# Reading a nanobody interface, side chain by side chain

The target is a DUF551 domain-containing protein from Pasteurella, possibly just one domain of it.

Target sequence: MDNNGWISVKERFPKPDQDVLVATWTGSKYAIGFATYKKHYGSMRFIEPNYEYYGVCEVATKCDFWRELPEPPKTPENNL

Starting nanobody, numbered sequentially rather than by an antibody scheme: QVQLVESGGGLVQAGGSLRLSCAASGSISSLYDLGWYRQAPGKQRELVAVIIGGDDPIYADSVEGRSTISSDNAKNTVYLQLSSLKPEDTAVYYCNARKIVGYYFGDREHYWGQGTQVTVSS

A model of the two together, with the target as the first chain:
């Protein structure tokens, strides 16, 4: 069962507006990146956050697998 | 390295049609995301149409139903058919190709064409 937390889009999709890591097949290996699973021109798509490179256009990416983001590091204790 | 050259732009009457072509100097494949963007004077560049990973095209709302993007990988060419043209479609149209080449989405090959002017007169 454990594929390091990666979930196939063939099994299930994230919740709407969920921020996730995405893995996509590049022809020889998986590449990963951050995306939000949200509505984009009438369909739910995985949208990368940095669209300024293409103007203000949102950039959709193909998703083969996704996973939940890790929890952030623990907040340091205050010694004072 | 891929170089992209757009053609097929020009002056056209409202209601007319144009076919834009984008010739690639290197091999392109279904692993490239292939798209057309446009920029009118004083406006930001916007999506017109894109093919993601060789799958179904995505169209901006402003051209939905009036445009068709396609690719011919054997000819290394991407096409944009525009119909029912409006003065609002006046812009420089840019071809774009991108492909992830590393282990992270930030490691991409990105290629832009020089653009082709489309001017729609009323």
């Amino acid at each position: 069962m454990d594929n390091n937390g990666w979930i196939s889009v063939k099994e299930r999709f994230p919740k709407p507006d969920q921020d996730v890591l995405v893995a996509t097949w590049t022809g020889s290996k998986y590449a990963i990146g951050f995306a939000t699973y949200k509505k984009h021109y009438g369909s739910m798509r995985f949208i990368e956050p940095n669209y300024e490179y293409y103007g203000v256009c949102e950039v959709a990416t193909k998703c083969d697998f996704w996973r939940e983001l890790p929890e952030p590091p623990k907040t340091p204790e205050n010694n004072l | 390295q891929v170089q992209l050259v757009e053609s097929g732009g020009g002056l056209v009457q409202a209601g007319g049609s144009l076919r834009l072509s984008c010739a690639a100097s290197g091999s392109i494949s279904s692993l490239y995301d292939l798209g057309w963007y446009r920029q009118a004077p004083g406006k930001q560049r916007e999506l017109v149409a894109v093919i993601i990973g060789g799958d179904d095209p995505i169209y901006a709302d402003s051209v939905e139903g009036r445009s068709t993007i396609s690719s011919d990988n054997a000819k290394n060419t991407v096409y944009l058919q525009l119909s029912s043209l409006k003065p609002e479609d006046t812009a420089v149209y840019y071809c774009n190709a991108r492909k992830i080449v590393g282990y992270y989405f930030g490691d991409r090959e990105h290629y832009w064409g020089q653009g082709t002017q489309v001017t729609v007169s009323s």

All structures and binding effects here are model predictions, and experiments might show otherwise.

## CDR2 and the middle of CDR3

The first mutant is D55V/I58L/G102T/Y103W. In the binder's CDR2, D55 grazes target K62, and I58 rests against target H40, Y41 and R45. In CDR3, G102 brushes target K29 and A31, while Y103 lies against target K29 and shares a backbone hydrogen bond with target I32. Predicted affinity falls relative to the starting design, our baseline. The mutant has no reliable placement on the target, so contacts cannot explain the loss.

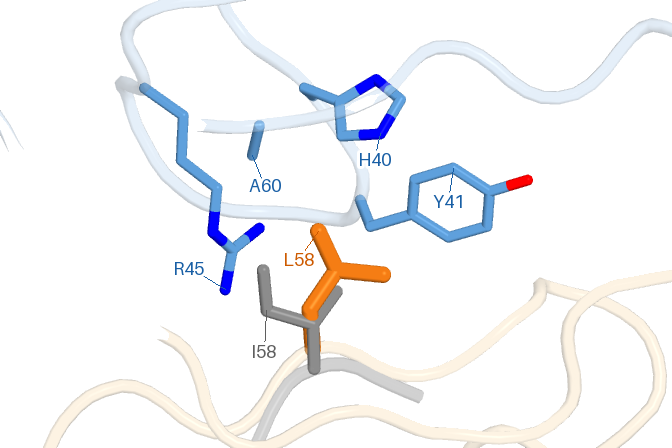
I58L beside target H40, Y41 and R45, with the old side chain gray, the new one orange and target residues blue. Here and below, any dashes link polar atoms that lie close in one sampled model; some don't hold up in repeat predictions, and the text doesn't count them.

I52P/F105N alters two well-connected residues. Binder I52 contacts target A60, T61 and K62. F105 sits among target V22, T24, A31, I32, G33, E48 and T61, and its backbone also pairs with I32. The replacements are predicted to weaken binding greatly, and the binding mode becomes uncertain. A small polar asparagine probably suits this largely nonpolar site poorly, while proline may distort CDR2.

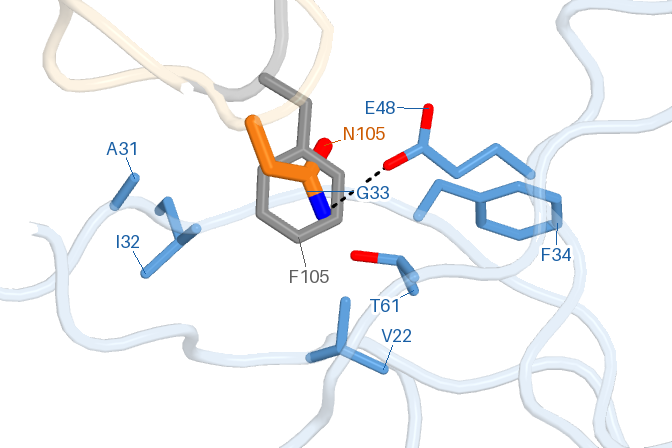
F105N among target V22, A31, I32 and G33.

R98K/F105Y shortens a CDR3 residue that leans on target Y54 and adds a hydroxyl to the ring in the site around target V22. Predicted affinity falls, with no dependable model of the complex. Burying a hydroxyl could be costly, although the lysine may share responsibility.

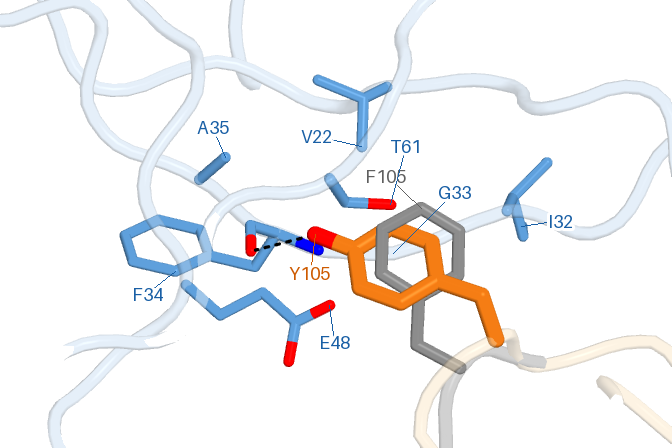
F105Y near target V22, I32, G33 and F34.

In N96G/Y103H, the binder gives up the asparagine touching target Y54 and trades the ring beside target K29 for a smaller one. Binding is predicted to weaken sharply. No clear arrangement emerges, but glycine plausibly both removes a contact and loosens the base of CDR3.

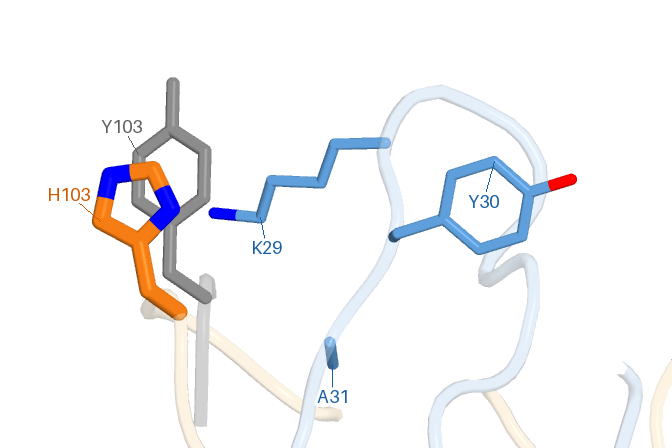
Y103H beside target K29, Y30 and A31.

## The flanks of CDR3

I100D/R108I puts a charge where binder I100 contacts target T26, and removes one where R108 forms a salt bridge with target E48. Predicted affinity drops steeply, and the nanobody has no settled position. Both replacements seem mismatched: aspartate is costly to shield from water, and isoleucine cannot pair with a carboxylate.

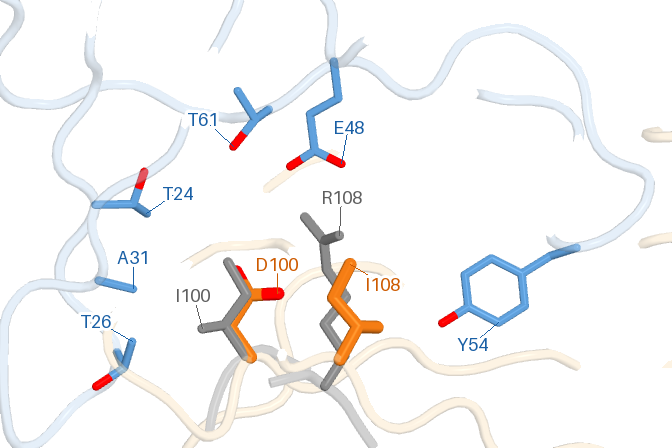
I100D and R108I with target T24, T26 and E48.

P57L/Y104F replaces a CDR2 proline that has no lasting target contact and a CDR3 tyrosine lying against target I32. It is predicted to strengthen binding and becomes the baseline. The new residues make only light contact, L57 with target R45 and F104 with target A31 and I32. Elsewhere, binder Y32 gains hydrogen bonds to target T24 and the K62 backbone, while V101 loses one to target K29. The benefit may come from the loops resettling, though the contacts give no clear explanation.

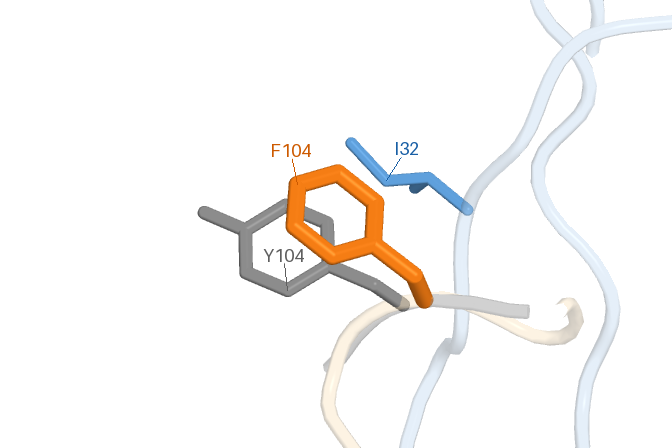
Y104F next to target I32.

I58N/I100E/R108Y/H110Y changes binder residues that meet, respectively, the target's H40, Y41 and R45 patch, T26, E48 and Y51, and Y53. Predicted affinity falls far below the baseline, and the complex cannot be modelled with confidence. Two nonpolar contacts turn polar and a salt-bridging charge disappears, any of which could contribute.

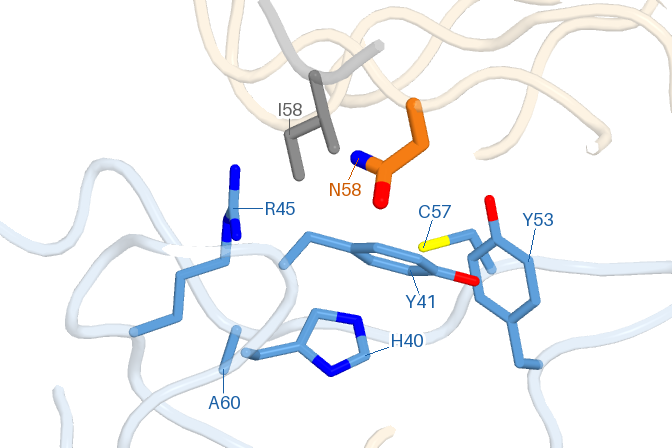
I58N facing target H40, Y41 and R45.

## The target strands around T24 and I32

Y103E/F105I changes both binder residues whose backbones pair with target I32; the F105 ring also fills the site by target V22. Predicted affinity rises, and both replacements join the baseline. E103 forms a salt bridge with target K29, and I105 keeps the contacts of the phenylalanine. Both backbone bonds survive, although binder Y32 loses its hydrogen bonds to the target. The new charge pair is a plausible source of the gain, and position 105 evidently need not be aromatic.

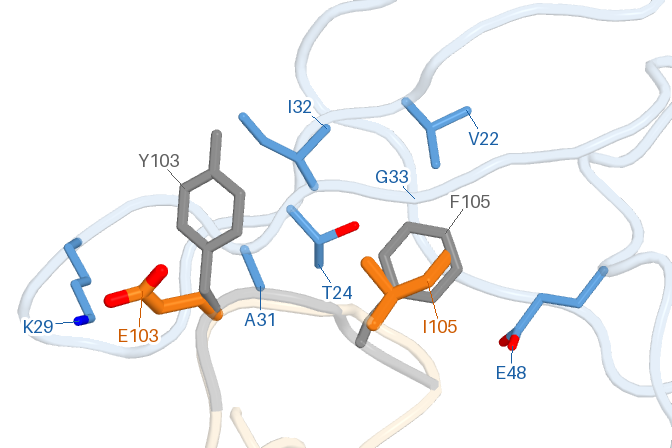
F105I and Y103E with target V22, K29, A31 and I32.

Next comes L57M/I100Y. In this baseline, binder L57 makes a backbone hydrogen bond with target R45, and I100 rests on target T24 and T26. The pair is predicted to weaken binding substantially. M57 only skims R45, while Y100 keeps T24, leaves T26 and hydrogen-bonds to target T61. The ring may fit between the threonines less well than isoleucine, and the lost backbone bond could also matter.

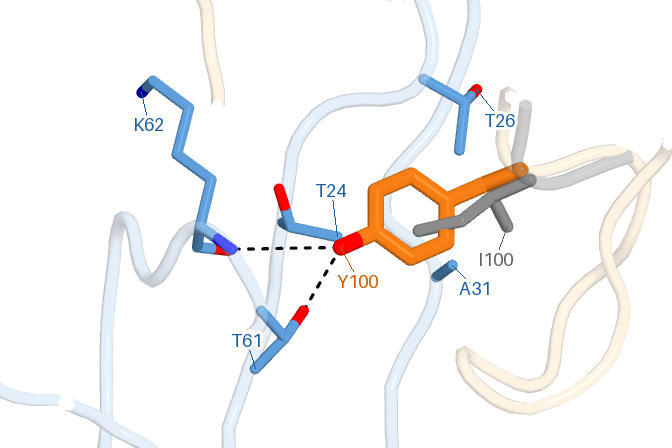
I100Y among target T24, T26 and T61.

D33S/I100T replaces a CDR1 aspartate that just reaches target A60, along with the same isoleucine on target T24 and T26. Predicted affinity falls a long way, and the docking is unresolved. Threonine keeps the branching of isoleucine but offers less nonpolar surface, which may matter here; the serine's share is unknown.

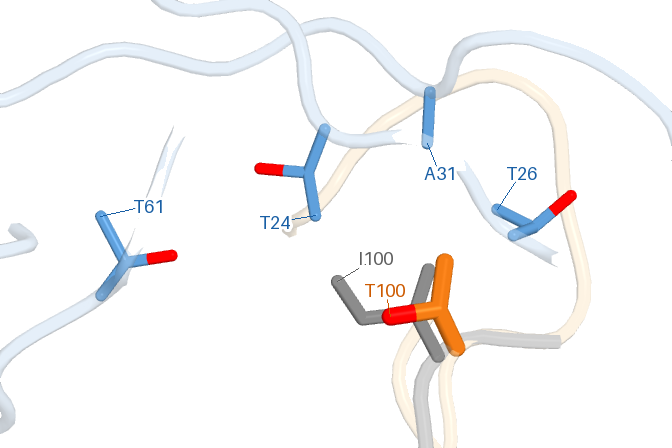
I100T beside target T24 and T26.

## CDR3 beside target E48 and K29

In I58V/F104Y/G106Y/R108K, binder I58 starts against target H40, Y41 and R45, F104 brushes target A31 and I32, G106 hardly reaches target E48, and R108 forms a salt bridge with that glutamate. The mutant is predicted to strengthen binding and is carried forward as the baseline.

V58, Y104 and K108 preserve their predecessors' contacts. Y106, however, spreads across target G33, F34, E48, P49 and Y51 and hydrogen-bonds to the F34 backbone. Binder Y37 and N96 also gain contacts with target Y54. Filling the space beside the former glycine is the likeliest benefit, though four replacements arrive together.

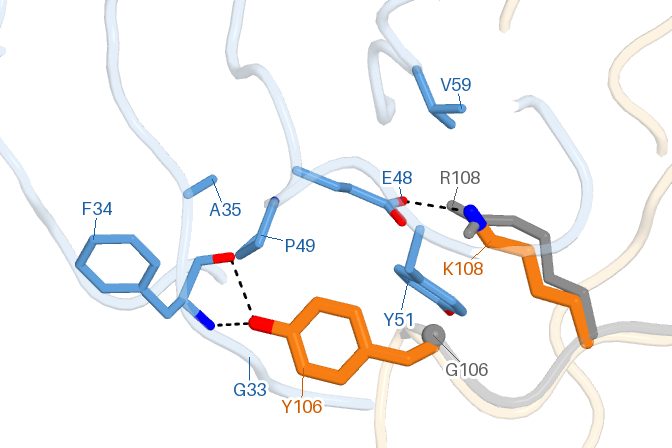
G106Y and R108K with target F34, E48, P49 and Y51.

N96V/E103A replaces the binder's hydrogen-bond partner for target Y54 and its salt-bridge partner for target K29. A large fall in predicted affinity follows. V96 makes no stable contact, and A103 keeps only the backbone bond to target I32. Backbone pairing apparently cannot make up for losing these two polar side chains.

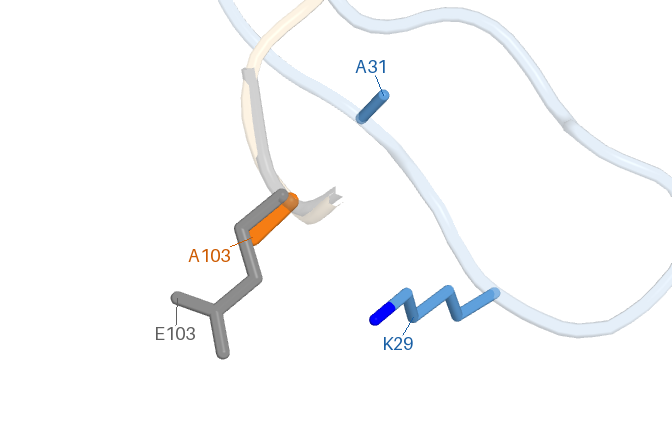
E103A near target K29 and A31.

With E103I/Y106G, the residues exchanged are the glutamate paired with target K29 and the tyrosine spanning target F34 to Y51. Binding is predicted to weaken greatly. I103 retains just its backbone bond, G106 has no persistent partner, and binder L31 leaves target T26 and G27. A new hydrogen bond from binder Y32 to target T61 seems a poor exchange for the salt bridge and the ring.

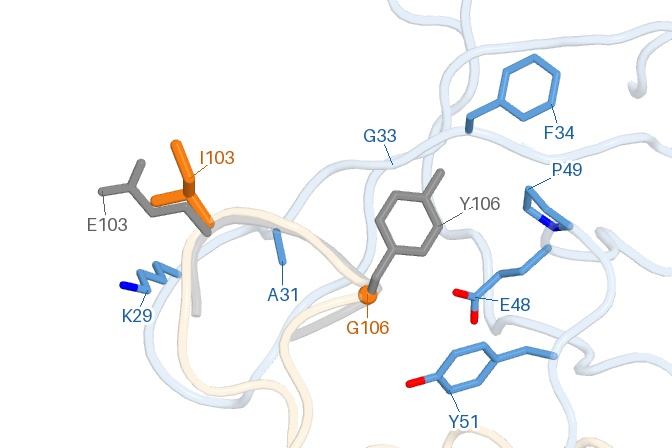
Y106G and E103I with target K29, F34, E48 and Y51.

## CDR2 and the patch around target R45

V58I/G102L restores isoleucine against target H40, Y41 and R45 and enlarges the glycine that skirts target T26, K29 and A31. Predicted affinity falls. Both positions keep the same partners, so the contacts leave this unexplained. One possibility is that CDR3 needs the backbone freedom of glycine at 102.

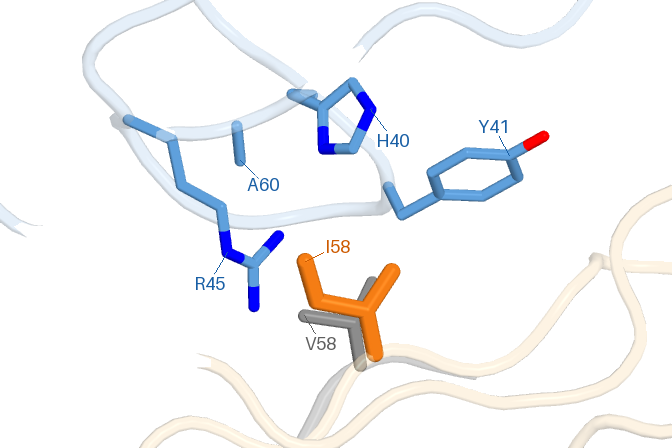
V58I against target H40, Y41 and R45.

D56Y/L57N acts on two binder neighbors of target R45: D56 forms a salt bridge with it, and L57 touches it lightly. This mutant is predicted to weaken binding considerably. Y56 lies against target H40, R45 and A60 and hydrogen-bonds to H40, while N57 loses contact. The nanobody shifts, drawing its L31 off target T26 and G27. The ring's new contacts probably fail to repay the lost charge pair and the displacement.

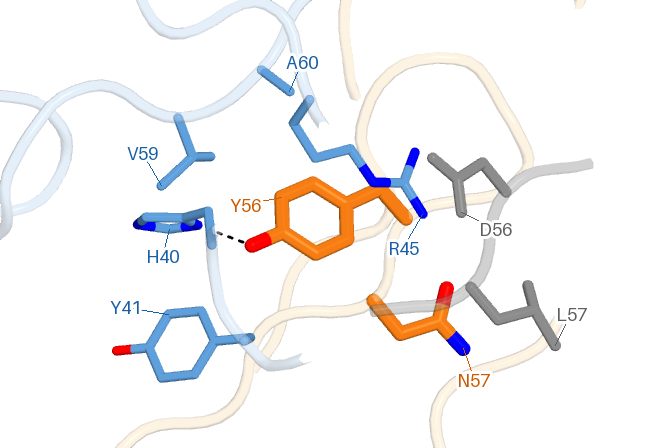
D56Y and L57N near target H40, R45 and A60.

I52L/G102W/E103H/Y104E changes the binder isoleucine on target A60 and K62, the glycine near target T26, the glutamate paired with target K29, and the tyrosine skimming target A31 and I32. Predicted affinity falls sharply, with no trustworthy placement. Crowding at 102 and removal of the charge at 103 are both reasonable suspects.

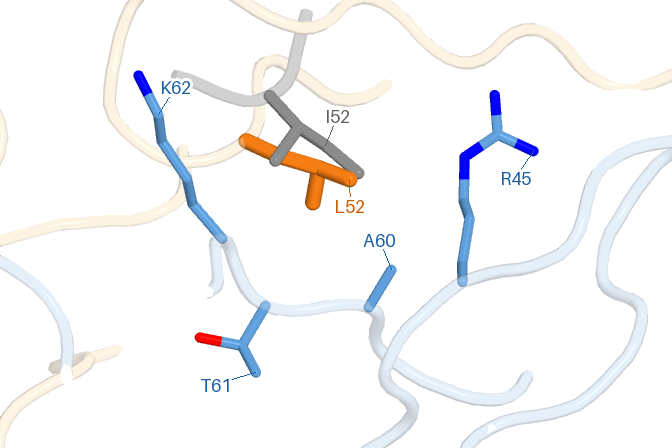
I52L among target R45, A60, T61 and K62.

In I52L/D56G/R98W/K108V, binder I52 again starts on target A60 and K62, R98 touches target Y54, and D56 and K108 form salt bridges with target R45 and E48. The combination is predicted to weaken binding greatly. L52 now meets target R45 and A60, and W98 reaches target Y51, Y53 and V59, but G56 and V108 lose touch with the target. The added aromatic contact apparently cannot offset two missing salt bridges.

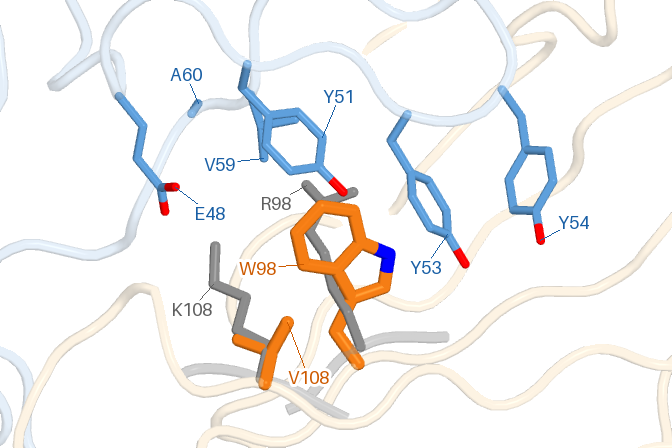
R98W and K108V with target E48, Y51, Y53 and Y54.

## The target's tyrosines Y51, Y53 and Y54

Y106V/H110M replaces two binder rings. Y106 covers the surface around target F34 and Y51, while H110 contacts target Y53 and hydrogen-bonds to target Y54. Predicted affinity drops steeply. V106 makes no sustained contact, M110 merely grazes Y54, and binder N96 loses its hold on Y54 too. Valine is probably too short for its site, and methionine cannot reproduce the histidine's hydrogen bond.

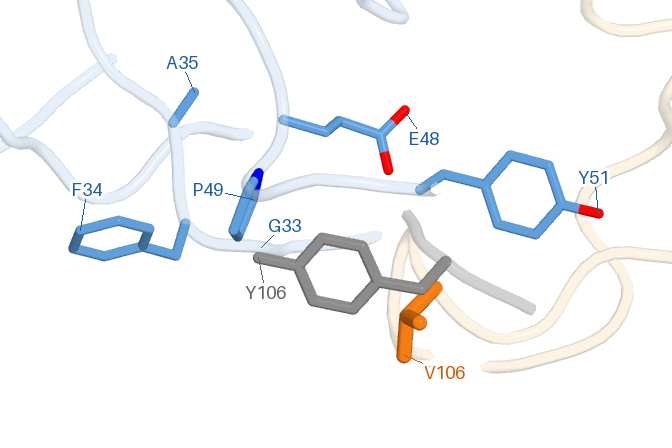
Y106V near target F34, E48, P49 and Y51.

L31W/D56Y/Y104M/Y106F spans all three CDRs. Binder L31 rests on target T26 and G27, D56 pairs with target R45, Y104 brushes target A31 and I32, and Y106 hydrogen-bonds to the target F34 backbone. Binding is predicted to weaken by a wide margin.

W31 loses contact, Y56 trades the salt bridge for a hydrogen bond, and M104 settles against target I32. F106 keeps target Y51 and gains a backbone hydrogen bond with target Y53, but leaves the F34 site. The tyrosine hydroxyl may be what holds the ring there, although the other replacements obscure its role.

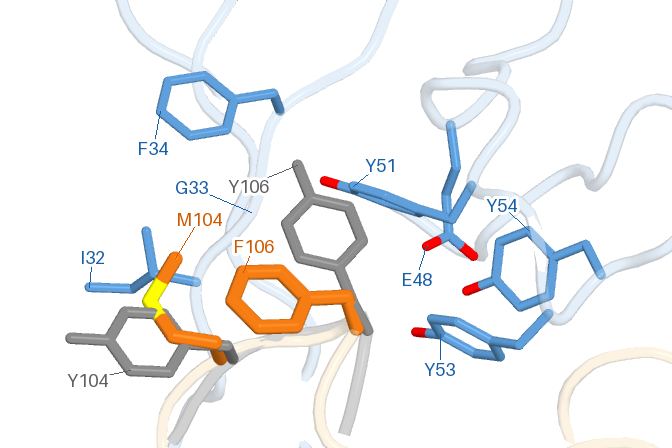
Y106F and Y104M with target I32, F34, Y51 and Y53.

## What this target wants

The best design is the baseline established by I58V/F104Y/G106Y/R108K. It differs from the start by P57L/I58V/Y103E/F105I/G106Y/R108K, with position 104 back to tyrosine. Its predicted affinity is much higher, and its interface is modelled with confidence.

Final sequence: QVQLVESGGGLVQAGGSLRLSCAASGSISSLYDLGWYRQAPGKQRELVAVIIGGDDLVYADSVEGRSTISSDNAKNTVYLQLSSLKPEDTAVYYCNARKIVGEYIYDKEHYWGQGTQVTVSS

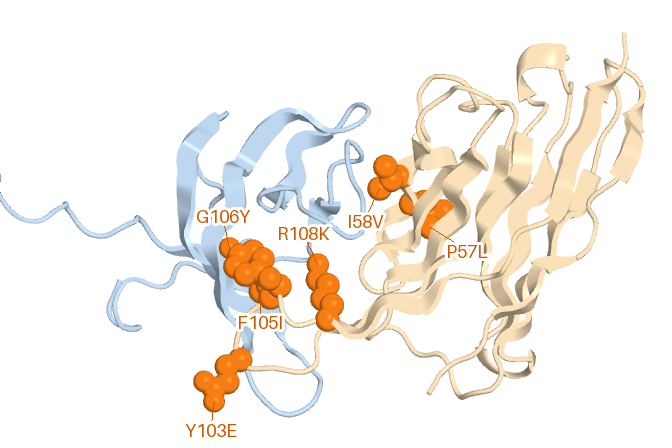
The final complex, with the target pale blue, the binder pale orange and side chains that differ from the start as orange spheres.

The predictions favor a CDR3 that pairs with target I32 through the backbones of binder positions 103 and 105. Position 105 suits a nonpolar side chain, isoleucine or phenylalanine. Position 106 suits tyrosine, which both covers the surface from target G33 to Y51 and hydrogen-bonds to the F34 backbone.

Around this center, they favor complementary charges: binder E103 for target K29, D56 for target R45, and lysine or arginine at 108 for target E48. Binder N96 and H110 supply hydrogen bonds to target Y54, supported by framework Y37 and W112. Aliphatic residues suit the remaining contacts, with binder I100 on target T24 and T26, L31 on target T26 and G27, I52 on target A60 and K62, and V58 on target H40, Y41 and R45.

The predictions disfavor removing those charges, placing polar groups at binder 100 or 105, enlarging G102, and shrinking Y106. Extra aromatic bulk offers no general advantage. Because every mutant combines replacements, these preferences are inferences from recurring patterns, and no single residue's contribution is established.